Engineer: The target is dephospho-CoA kinase from Cyanobacteriota: MDTKPPRQRLIGLTGGIATGKSTVTDYLQQKYSVPILDADLYARQAVEPGSEILVAIARRYGPEILDQQGQLKRQALGEIVFNNAEEKQWLESQIHPFVGRCFRSALAQLKQEQTVLLSIPLLFEAQLTDWVTEIWVVTCGPQQQVERLIKRNGLTEAEALARITSQMPLAEKVALADVVLDNSGQIADLEPQIIKAWHHR

The starting antibody Fv, with its heavy (HC) and light (LC) chains each numbered sequentially, is: VH: QVQLVQSGAEVKKPGASVKVSCKASGYTFIAYWIGWFRQAPGQGLEWIGDIYPRNFLLNYNEIFKGKATMTADTSTNTAYMELSSLRSEDTAVYYCSRLNAVYGYQYWGQGTLVTVSS VL: DIQMTQRPDSLSASVGDRVTMSCKSSQSVYSDFAKVELLTWYQQKPGQPPKLLIYWVSYRYSGVPDRFSGSGSGTDFTFTISSLQPEDIATYYCQNLLSYPRTFGQGTKVEIK

The predicted pose of the binder on its target:
């Protein structure tokens, strides 16, 4: 029986809001030069002035959602969707397919790379787990998420809790993970976990 | 202030090439498509193609494939359109323009006259 | 490809006249995704680049005077200048923004009698 070459390693990195996914991606990029594909960057690109998604947004909310240069007033859109689950779901349904196309295009250009990391906060919620060969979940304590959101984003406690509860519970993500990276302690506690996960196939 | 400043007029002989530049300022260059257009003397507007500087996506009008080559330099915020194998029929004003998906071709360069004569 | 046909090729009118021109597309310019008709109108004065006037058939772009308007649906579109001014001497183009290739009408040239 001939042995086949190993398939490309595709790491799906997720976790809860404010658990520290960027710490993990920064470390891997700096230490191992691993290509990072970022769903949040693609989502931001989805609503740029060159996108047909911006046409749909302007149709739904009126051209006033655009500034004088024709760019999306991101804060105004954020306020519309922050307190309205139906509008948030509509917006996500417009952006999701674009993000998927960006990932497919980028992965096609990276076929020769041994390992690629896909940073996807909503990996489970968007049902994208079949896109990756292993799932890494970054965790911290639930109160730590609240505290970090308040400090980082200037939110009230109620606003922070609303954002956390809008996602799949972190414990459920942990149960489905191949690798759990615990970021409840200091950054020095996280780095050995990343190294172990990187070298363990 | 959004500006698109094109390179100056060119006089070329048949068979030569010309490369027109379009320097963008006042906005995020990589977030907008740049379209290129031709307008022969006394004629209407012809779309040559669009380029997306973020990842160099290209859409060419079929009649310009092999004739026109669009490129972009994100370090200088400059788009380029090169015409090869020039003929007298290529004598025209060439425009660049920034596309907004909602409005259309919103901002235009001043135009570059390319004259092809022997 | 979506072809755009404008009529008339040229017209001559007096200051203050209502001026109307048509644009017909060979097929719909309606985006099922965005739920709008992607039909755009430009003005081009002699020696100048085009200037965007109307988007989505009937929406005036910022700074465009009220005398300019667009209407229509399906494949039949109309551009109107309600009271022609001397500075409106130009060629007017409709344009398909739905799809590639981007296509323009041949233009309607407006002159003063």
């Amino acid at each position: 029986m001939d042995t086949k070459p190993p398939r490309q390693r595709l790491i799906g990195l997720t976790g809860g809001i404010a658990t520290g996914k960027s710490t993990v991606t920064d470390y891997l990029q700096q230490k191992y030069s691993v290509p990072i594909l970022d769903a949040d960057l693609y989502a931001r690109q989805a609503v740029e002035p060159g996108s047909e998604i911006l046409v749909a947004i302007a149709r739904r909310y009126g051209p006033e959602i655009l500034d004088q240069q024709g760019q999306l007033k991101r804060q105004a859109l954020g306020e519309i969707v922050f307190n309205n689950a139906e509008e948030k779901q509509w917006l996500e349904s417009q952006i999701h397919p674009f993000v998927g196309r960006c990932f497919r295009s980028a992965l096609a250009q990276l076929k020769q790379e041994q390992t690629v990391l896909l940073s996807i906060p909503l990996l489970f919620e968007a049902q994208l787990t079949d896109w990756v060969t292993e799932i890494w979940v970054v965790t911290c304590g639930p109160q730590q998420q609240v505290e970090r959101l308040i400090k980082r984003n200037g939110l009230t406690e109620a606003e922070a809790l609303a954002r956390i509860t809008s996602q799949m519970p972190l414990a459920e993500k942990v149960a489905l993970a191949d690798v759990v990276l615990d970021n409840s302690g200091q950054i020095a506690d996280l780095e050995p976990q990343i190294i172990k996960a990187w070298h363990h196939r | 202030q959004v500006q698109l400043v094109q390179s100056g007029a060119e006089v070329k002989k048949p068979g030569a090439s010309v490369k027109v530049s379009c320097k963008a300022s006042g906005y995020t260059f990589i977030a907008y498509w740049i379209g290129w257009f031709r307008q022969a003397p006394g004629q209407g507007l012809e779309w040559i193609g669009d380029i997306y500087p973020r990842n160099f996506l290209l859409n060419y009008n079929e009649i310009f494939k092999g004739k026109a080559t669009m490129t972009a330099d994100t370090s200088t915020n400059t788009a380029y359109m090169e015409l090869s194998s020039l003929r007298s029929e290529d004598t025209a004003v060439y425009y660049c323009s920034r596309l907004n998906a909602v409005y259309g071709y919103q901002y235009w360069g001043q135009g570059t006259l390319v004259t092809v004569s022997s | 490809d979506i072809q755009m046909t404008q009529r008339p090729d040229s017209l001559s009118a007096s200051v203050g006249d209502r001026v109307t021109m048509s644009c017909k597309s060979s097929q719909s310019v309606y985006s099922d995704f965005a739920k709008v008709e992607l039909l755009t109108w430009y003005q081009q004065k002699p020696g100048q680049p085009p200037k965007l006037l109307i988007y989505w058939v009937s929406y005036r772009y910022s700074g465009v005077p009220d005398r300019f308007s667009g209407s229509g649906s399906g494949t039949d579109f109309t551009f109107t200048i309600s009271s022609l001014q001397p500075e409106d001497i130009a060629t007017y183009y409709c344009q398909n923004l739905l799809s590639y290739p981007r296509t323009f009408g041949q233009g309607t040239k407006v002159e003063i009698k």

Analyst: All structures and effects on binding here are computed predictions, not measurements.

Engineer: LC Ala34 rests against the target's Val55. Should LC A34R be considered a gain-of-binding variant?

Analyst: No, it is predicted to lose a great deal of binding, so the starting design remains the current lead. The mutant has no reliable pose. Alanine probably fits close against this helix, where a long, charged arginine would lack room.

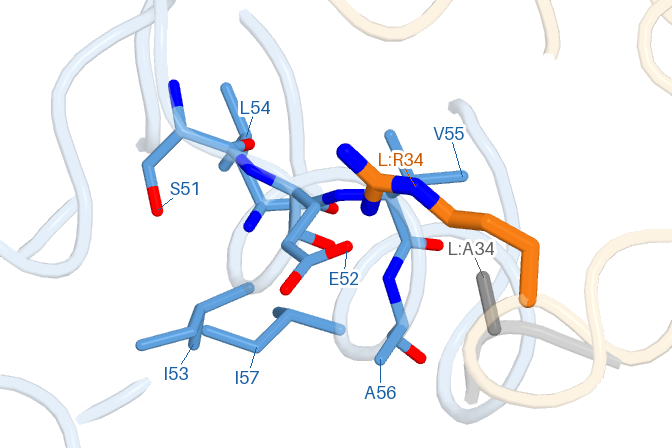
LC A34R overlaid on the earlier pose near target Val55 and Ala56, with the old side chain gray, the new one orange and the target blue. In every panel, a dashed line is a polar contact in that particular model; some don't hold up in repeat predictions, and the text doesn't count them.

Engineer: HC Asn100 hydrogen-bonds to the backbone of target Gly70. Does the HC N100T mutant lose affinity?

Analyst: No, it gains predicted affinity and becomes the current lead. Thr100 gives up that bond and packs against target Pro49, while HC Val102 loses touch with target Leu54. Hydrogen bonds appear from HC Tyr103 to the target backbone at Asp67, and from HC Gln106 and LC Tyr61 to the backbone at Gln68. Threonine's methyl group may suit the proline ring and help its neighbours settle.

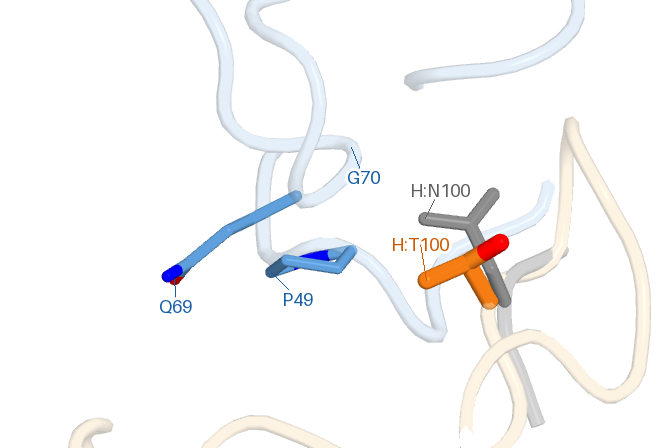
HC N100T with target Pro49, Gln69 and Gly70.

Engineer: LC Tyr59 lies against target Pro63. Would you keep LC Y59Q or drop it?

Analyst: Drop it; predicted binding suffers badly, and no convincing pose emerges. Aromatic rings stack well on proline, and a flexible, polar glutamine probably cannot supply that flat surface.

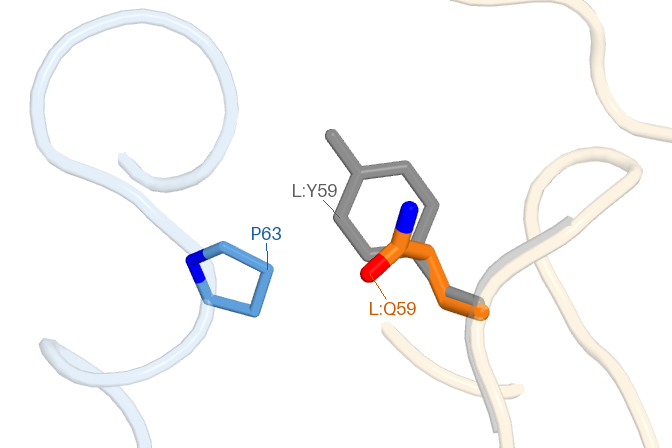
LC Y59Q overlaid on the earlier pose beside target Pro63.

Engineer: HC Ala31 touches target Glu48, and HC Leu57 has no steady contact. Do HC A31E and L57E together leave binding intact?

Analyst: Yes, and they improve it in the prediction, making this mutant the current lead. Glu31 still touches target Glu48, despite their like charges, and hydrogen-bonds to target Gln71. Glu57 makes no steady contact. HC Tyr32 also picks up target Gln71, and LC Ala34 picks up target Ala56. The new bond may outweigh the repulsion, but neither replacement can be credited alone.

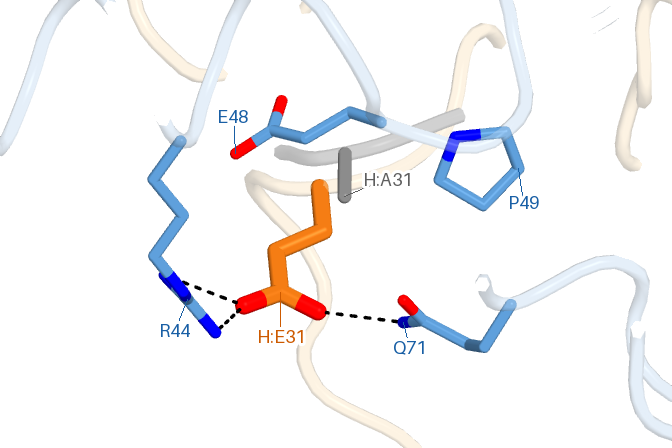
HC A31E with target Arg44, Glu48, Pro49 and Gln71.

Engineer: HC Tyr103 contacts target Leu66 and Gly70 and hydrogen-bonds to the backbone of Asp67. With HC Y103K, does the binder become less sticky?

Analyst: Yes, far less sticky by prediction, with no dependable pose. Lysine is long but lacks a broad ring and a hydroxyl, so it likely covers this target loop poorly.

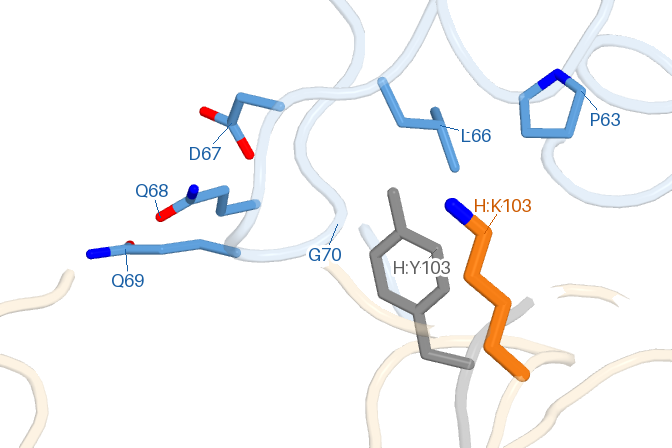
HC Y103K overlaid on the earlier pose near target Leu66, Asp67 and Gly70.

Engineer: HC Glu31 touches target Glu48 and bonds to Gln71. HC Arg54 leans on target Gln45 and forms a salt bridge with Glu48. Should HC E31Y plus R54K be considered a gain-of-binding variant?

Analyst: No, the pair is expected to lose binding heavily, and its placement is uncertain. Lysine keeps the charge but may not reproduce arginine's reach and bonding geometry, while tyrosine may crowd the site. Either or both could be responsible.

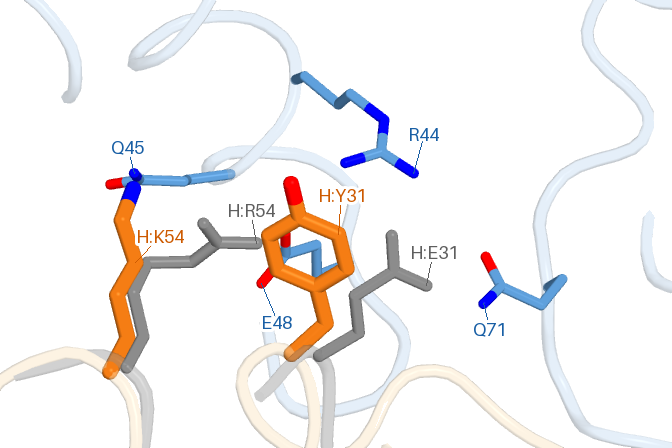
HC E31Y and R54K overlaid on the earlier pose with target Arg44, Gln45, Glu48 and Gln71.

Engineer: HC Arg98 hydrogen-bonds to the backbone of target Gln69. Does HC R98K lose affinity?

Analyst: Yes, predicted affinity falls sharply, and the complex has no trustworthy pose. Positive charge alone seems insufficient. Arginine's flat guanidinium group may be needed to reach that backbone or to brace the base of the binder's own loop.

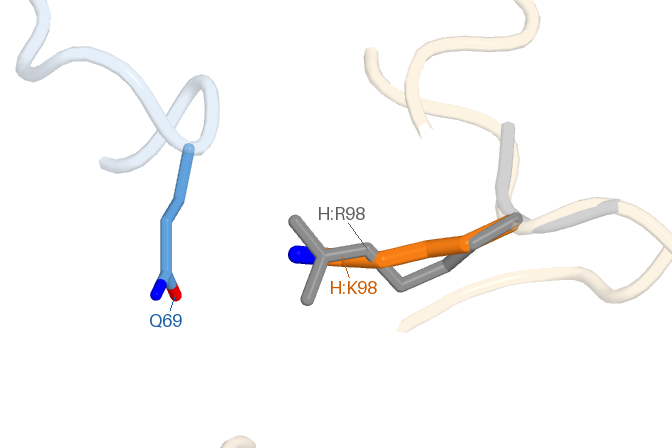
HC R98K overlaid on the earlier pose beside target Gln69.

Engineer: HC Val102 nestles against target Val55 and Leu66. Would you keep HC V102A or drop it?

Analyst: Drop it; modelled binding suffers severely, with no clear pose. Trimming valine's branches probably leaves a gap in this hydrophobic patch.

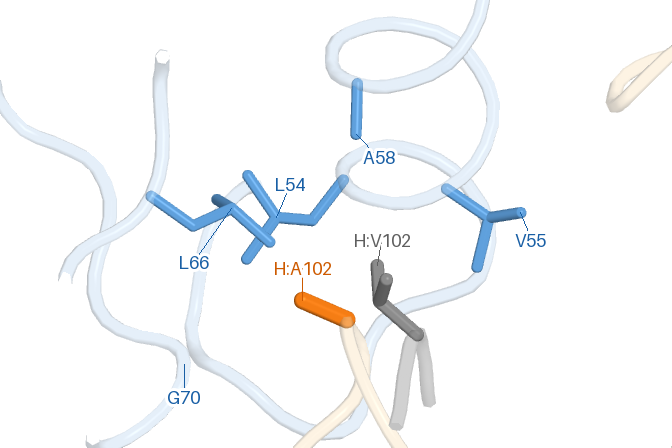
HC V102A overlaid on the earlier pose among target Leu54, Val55, Ala58, Leu66 and Gly70.

Engineer: HC Ala101 touches target Gly50 and makes a backbone-to-backbone hydrogen bond with Pro49. Does HC A101L leave binding intact?

Analyst: Yes, and predicted binding improves, so this becomes the current lead. Leu101 keeps both interactions and extends to target Glu52 and Val55. Some packing is lost elsewhere: HC Tyr103 on target Gly70, HC Gln106 on target Gln69, and LC Ser62 on target Gln68. The larger nonpolar side chain seems to more than compensate by filling space at the start of the helix.

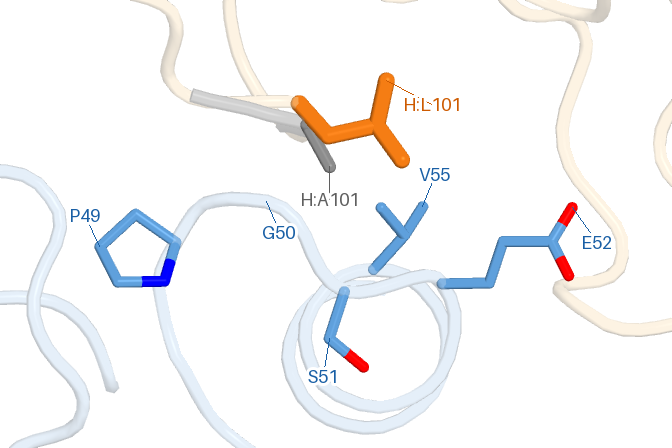
HC A101L with target Pro49, Gly50, Glu52 and Val55.

Engineer: LC Ala34 now touches target Val55 and Ala56. With LC A34Y, does the binder become less sticky?

Analyst: Yes, it is predicted to be much less sticky, and no pose is convincing. An uncharged ring fares poorly just as arginine does, which points to size as the shared problem.

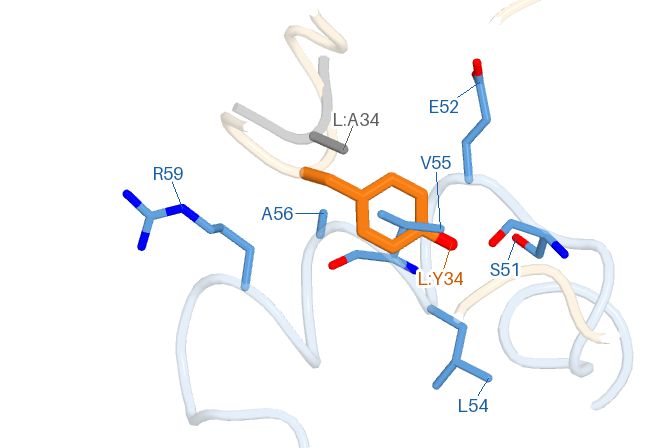
LC A34Y overlaid on the earlier pose near target Val55, Ala56 and Arg59.

Engineer: HC Tyr103 now only grazes target Pro63, Leu66, Asp67 and Gly70, and LC Ser31 just brushes target Glu52. Should HC Y103V with LC S31T be considered a gain-of-binding variant?

Analyst: No, the computed loss is large, and the pose is unreliable. Such light contacts do not explain it well. Together with the lysine mutant, it suggests that the tyrosine ring matters, perhaps for loop shape, although S31T may contribute.

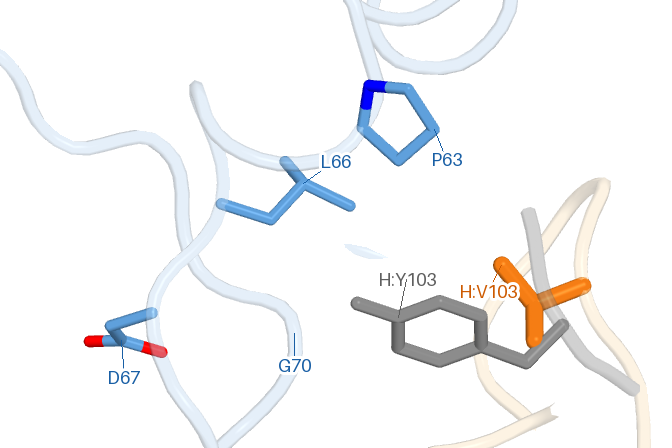
HC Y103V overlaid on the earlier pose with target Pro63, Leu66, Asp67 and Gly70.

Engineer: LC Phe33 covers target Glu52, Ile53 and Ala56. Does LC F33L lose affinity?

Analyst: No, predicted affinity is about the same, and the current lead keeps phenylalanine. Leu33 touches only target Glu52, so the ring's contacts with Ile53 and Ala56 appear to add little.

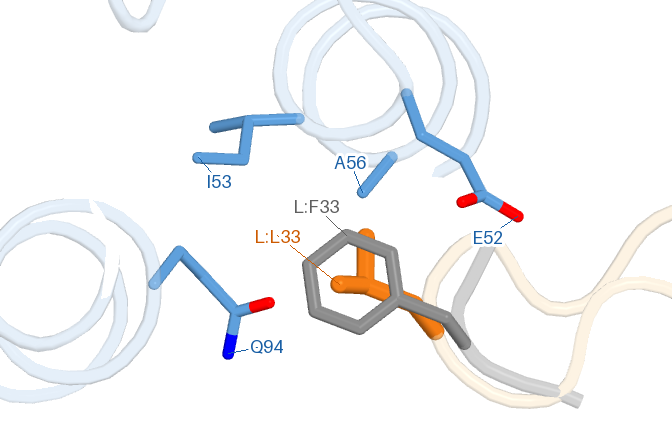
LC F33L with target Glu52, Ile53, Ala56 and Gln94.

Engineer: HC Tyr32 packs against target Pro49 and Gln71, and hydrogen-bonds to Gln71 and the backbone of Gln69. LC Leu98 has no steady contact. Would you keep HC Y32A with LC L98N or drop it?

Analyst: Keep it; predicted binding improves, and this becomes the current lead. Ala32 retains only target Pro49, and Asn98 makes no steady contact. However, the HC Gly26 backbone now bonds to target Gln69, HC Tyr107 bonds to the backbone of target Gln68, and HC Val102 regains target Leu54. Removing the ring may let that target loop settle differently, though the effects of the two replacements cannot be separated.

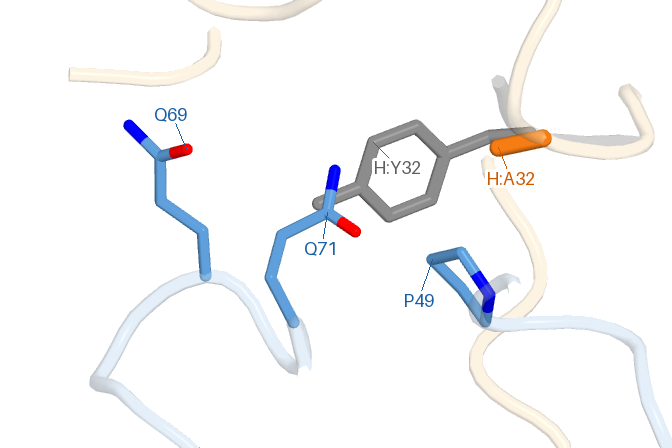
HC Y32A with target Pro49, Gln69 and Gln71.

Engineer: HC Glu31 sits against the like-charged target Glu48. HC Leu101 bonds to the backbone of target Pro49 and covers Gly50, Glu52 and Val55. Do HC E31A and L101A leave binding intact?

Analyst: No, they impair predicted binding, and the current lead stands. Ala31 still touches target Glu48 and adds a backbone bond to Gly50, which HC Trp33 and Tyr52 also contact. Ala101 keeps only its backbone bond. The bonds from HC Gly26 and Tyr107 disappear, as does HC Thr100's contact with target Gly70. Losing leucine's packing is a plausible cause, given its earlier benefit alone, but E31A may share the blame.

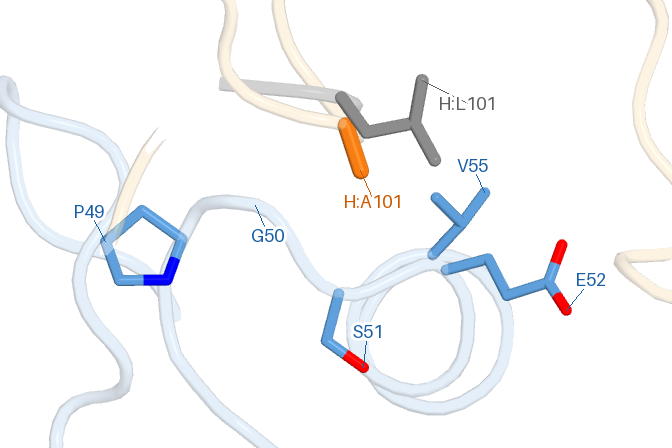
HC L101A with target Pro49, Gly50, Glu52 and Val55.

Engineer: Which design comes out best overall?

Analyst: The one carrying HC A31E, Y32A, L57E, N100T and A101L with LC L98N. It has a confidently modelled interface and is predicted to bind far better than the start: VH: QVQLVQSGAEVKKPGASVKVSCKASGYTFIEAWIGWFRQAPGQGLEWIGDIYPRNFELNYNEIFKGKATMTADTSTNTAYMELSSLRSEDTAVYYCSRLTLVYGYQYWGQGTLVTVSS VL: DIQMTQRPDSLSASVGDRVTMSCKSSQSVYSDFAKVELLTWYQQKPGQPPKLLIYWVSYRYSGVPDRFSGSGSGTDFTFTISSLQPEDIATYYCQNLNSYPRTFGQGTKVEIK

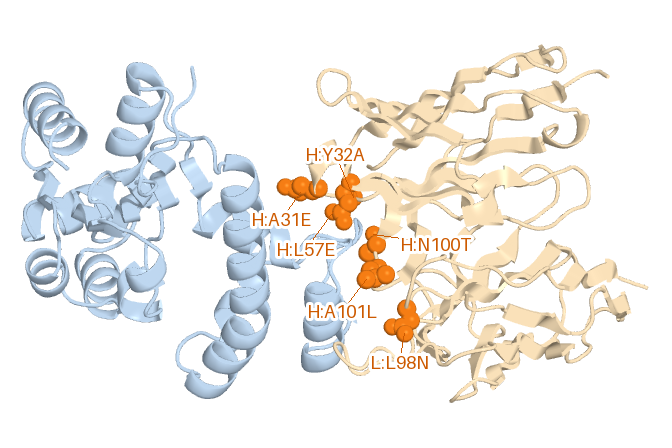
The whole final complex, with the target pale blue, the binder pale orange and side chains that differ from the start as orange spheres.

Engineer: What does this target want from a binder?

Analyst: The predictions favor a close nonpolar fit from HC Thr100, Leu101 and Val102, spanning target Pro49, Gly50, the helix face around Val55, and Leu66. They favor tyrosine at HC 103 near target Leu66 and at LC 59 against target Pro63, and a small residue at LC 34 against the helix. LC 33 tolerates leucine.

For polar contacts, they favor HC Arg98 bonding to the backbone of target Gln69 and, less certainly, HC Arg54 pairing with target Glu48. HC Glu31 and Ala32 are favored only alongside their accompanying replacements.

The changes to avoid, by these predictions, are adding bulk at LC 34, shrinking HC 102, removing the rings at HC 103 or LC 59, and treating lysine as a stand-in for HC Arg98.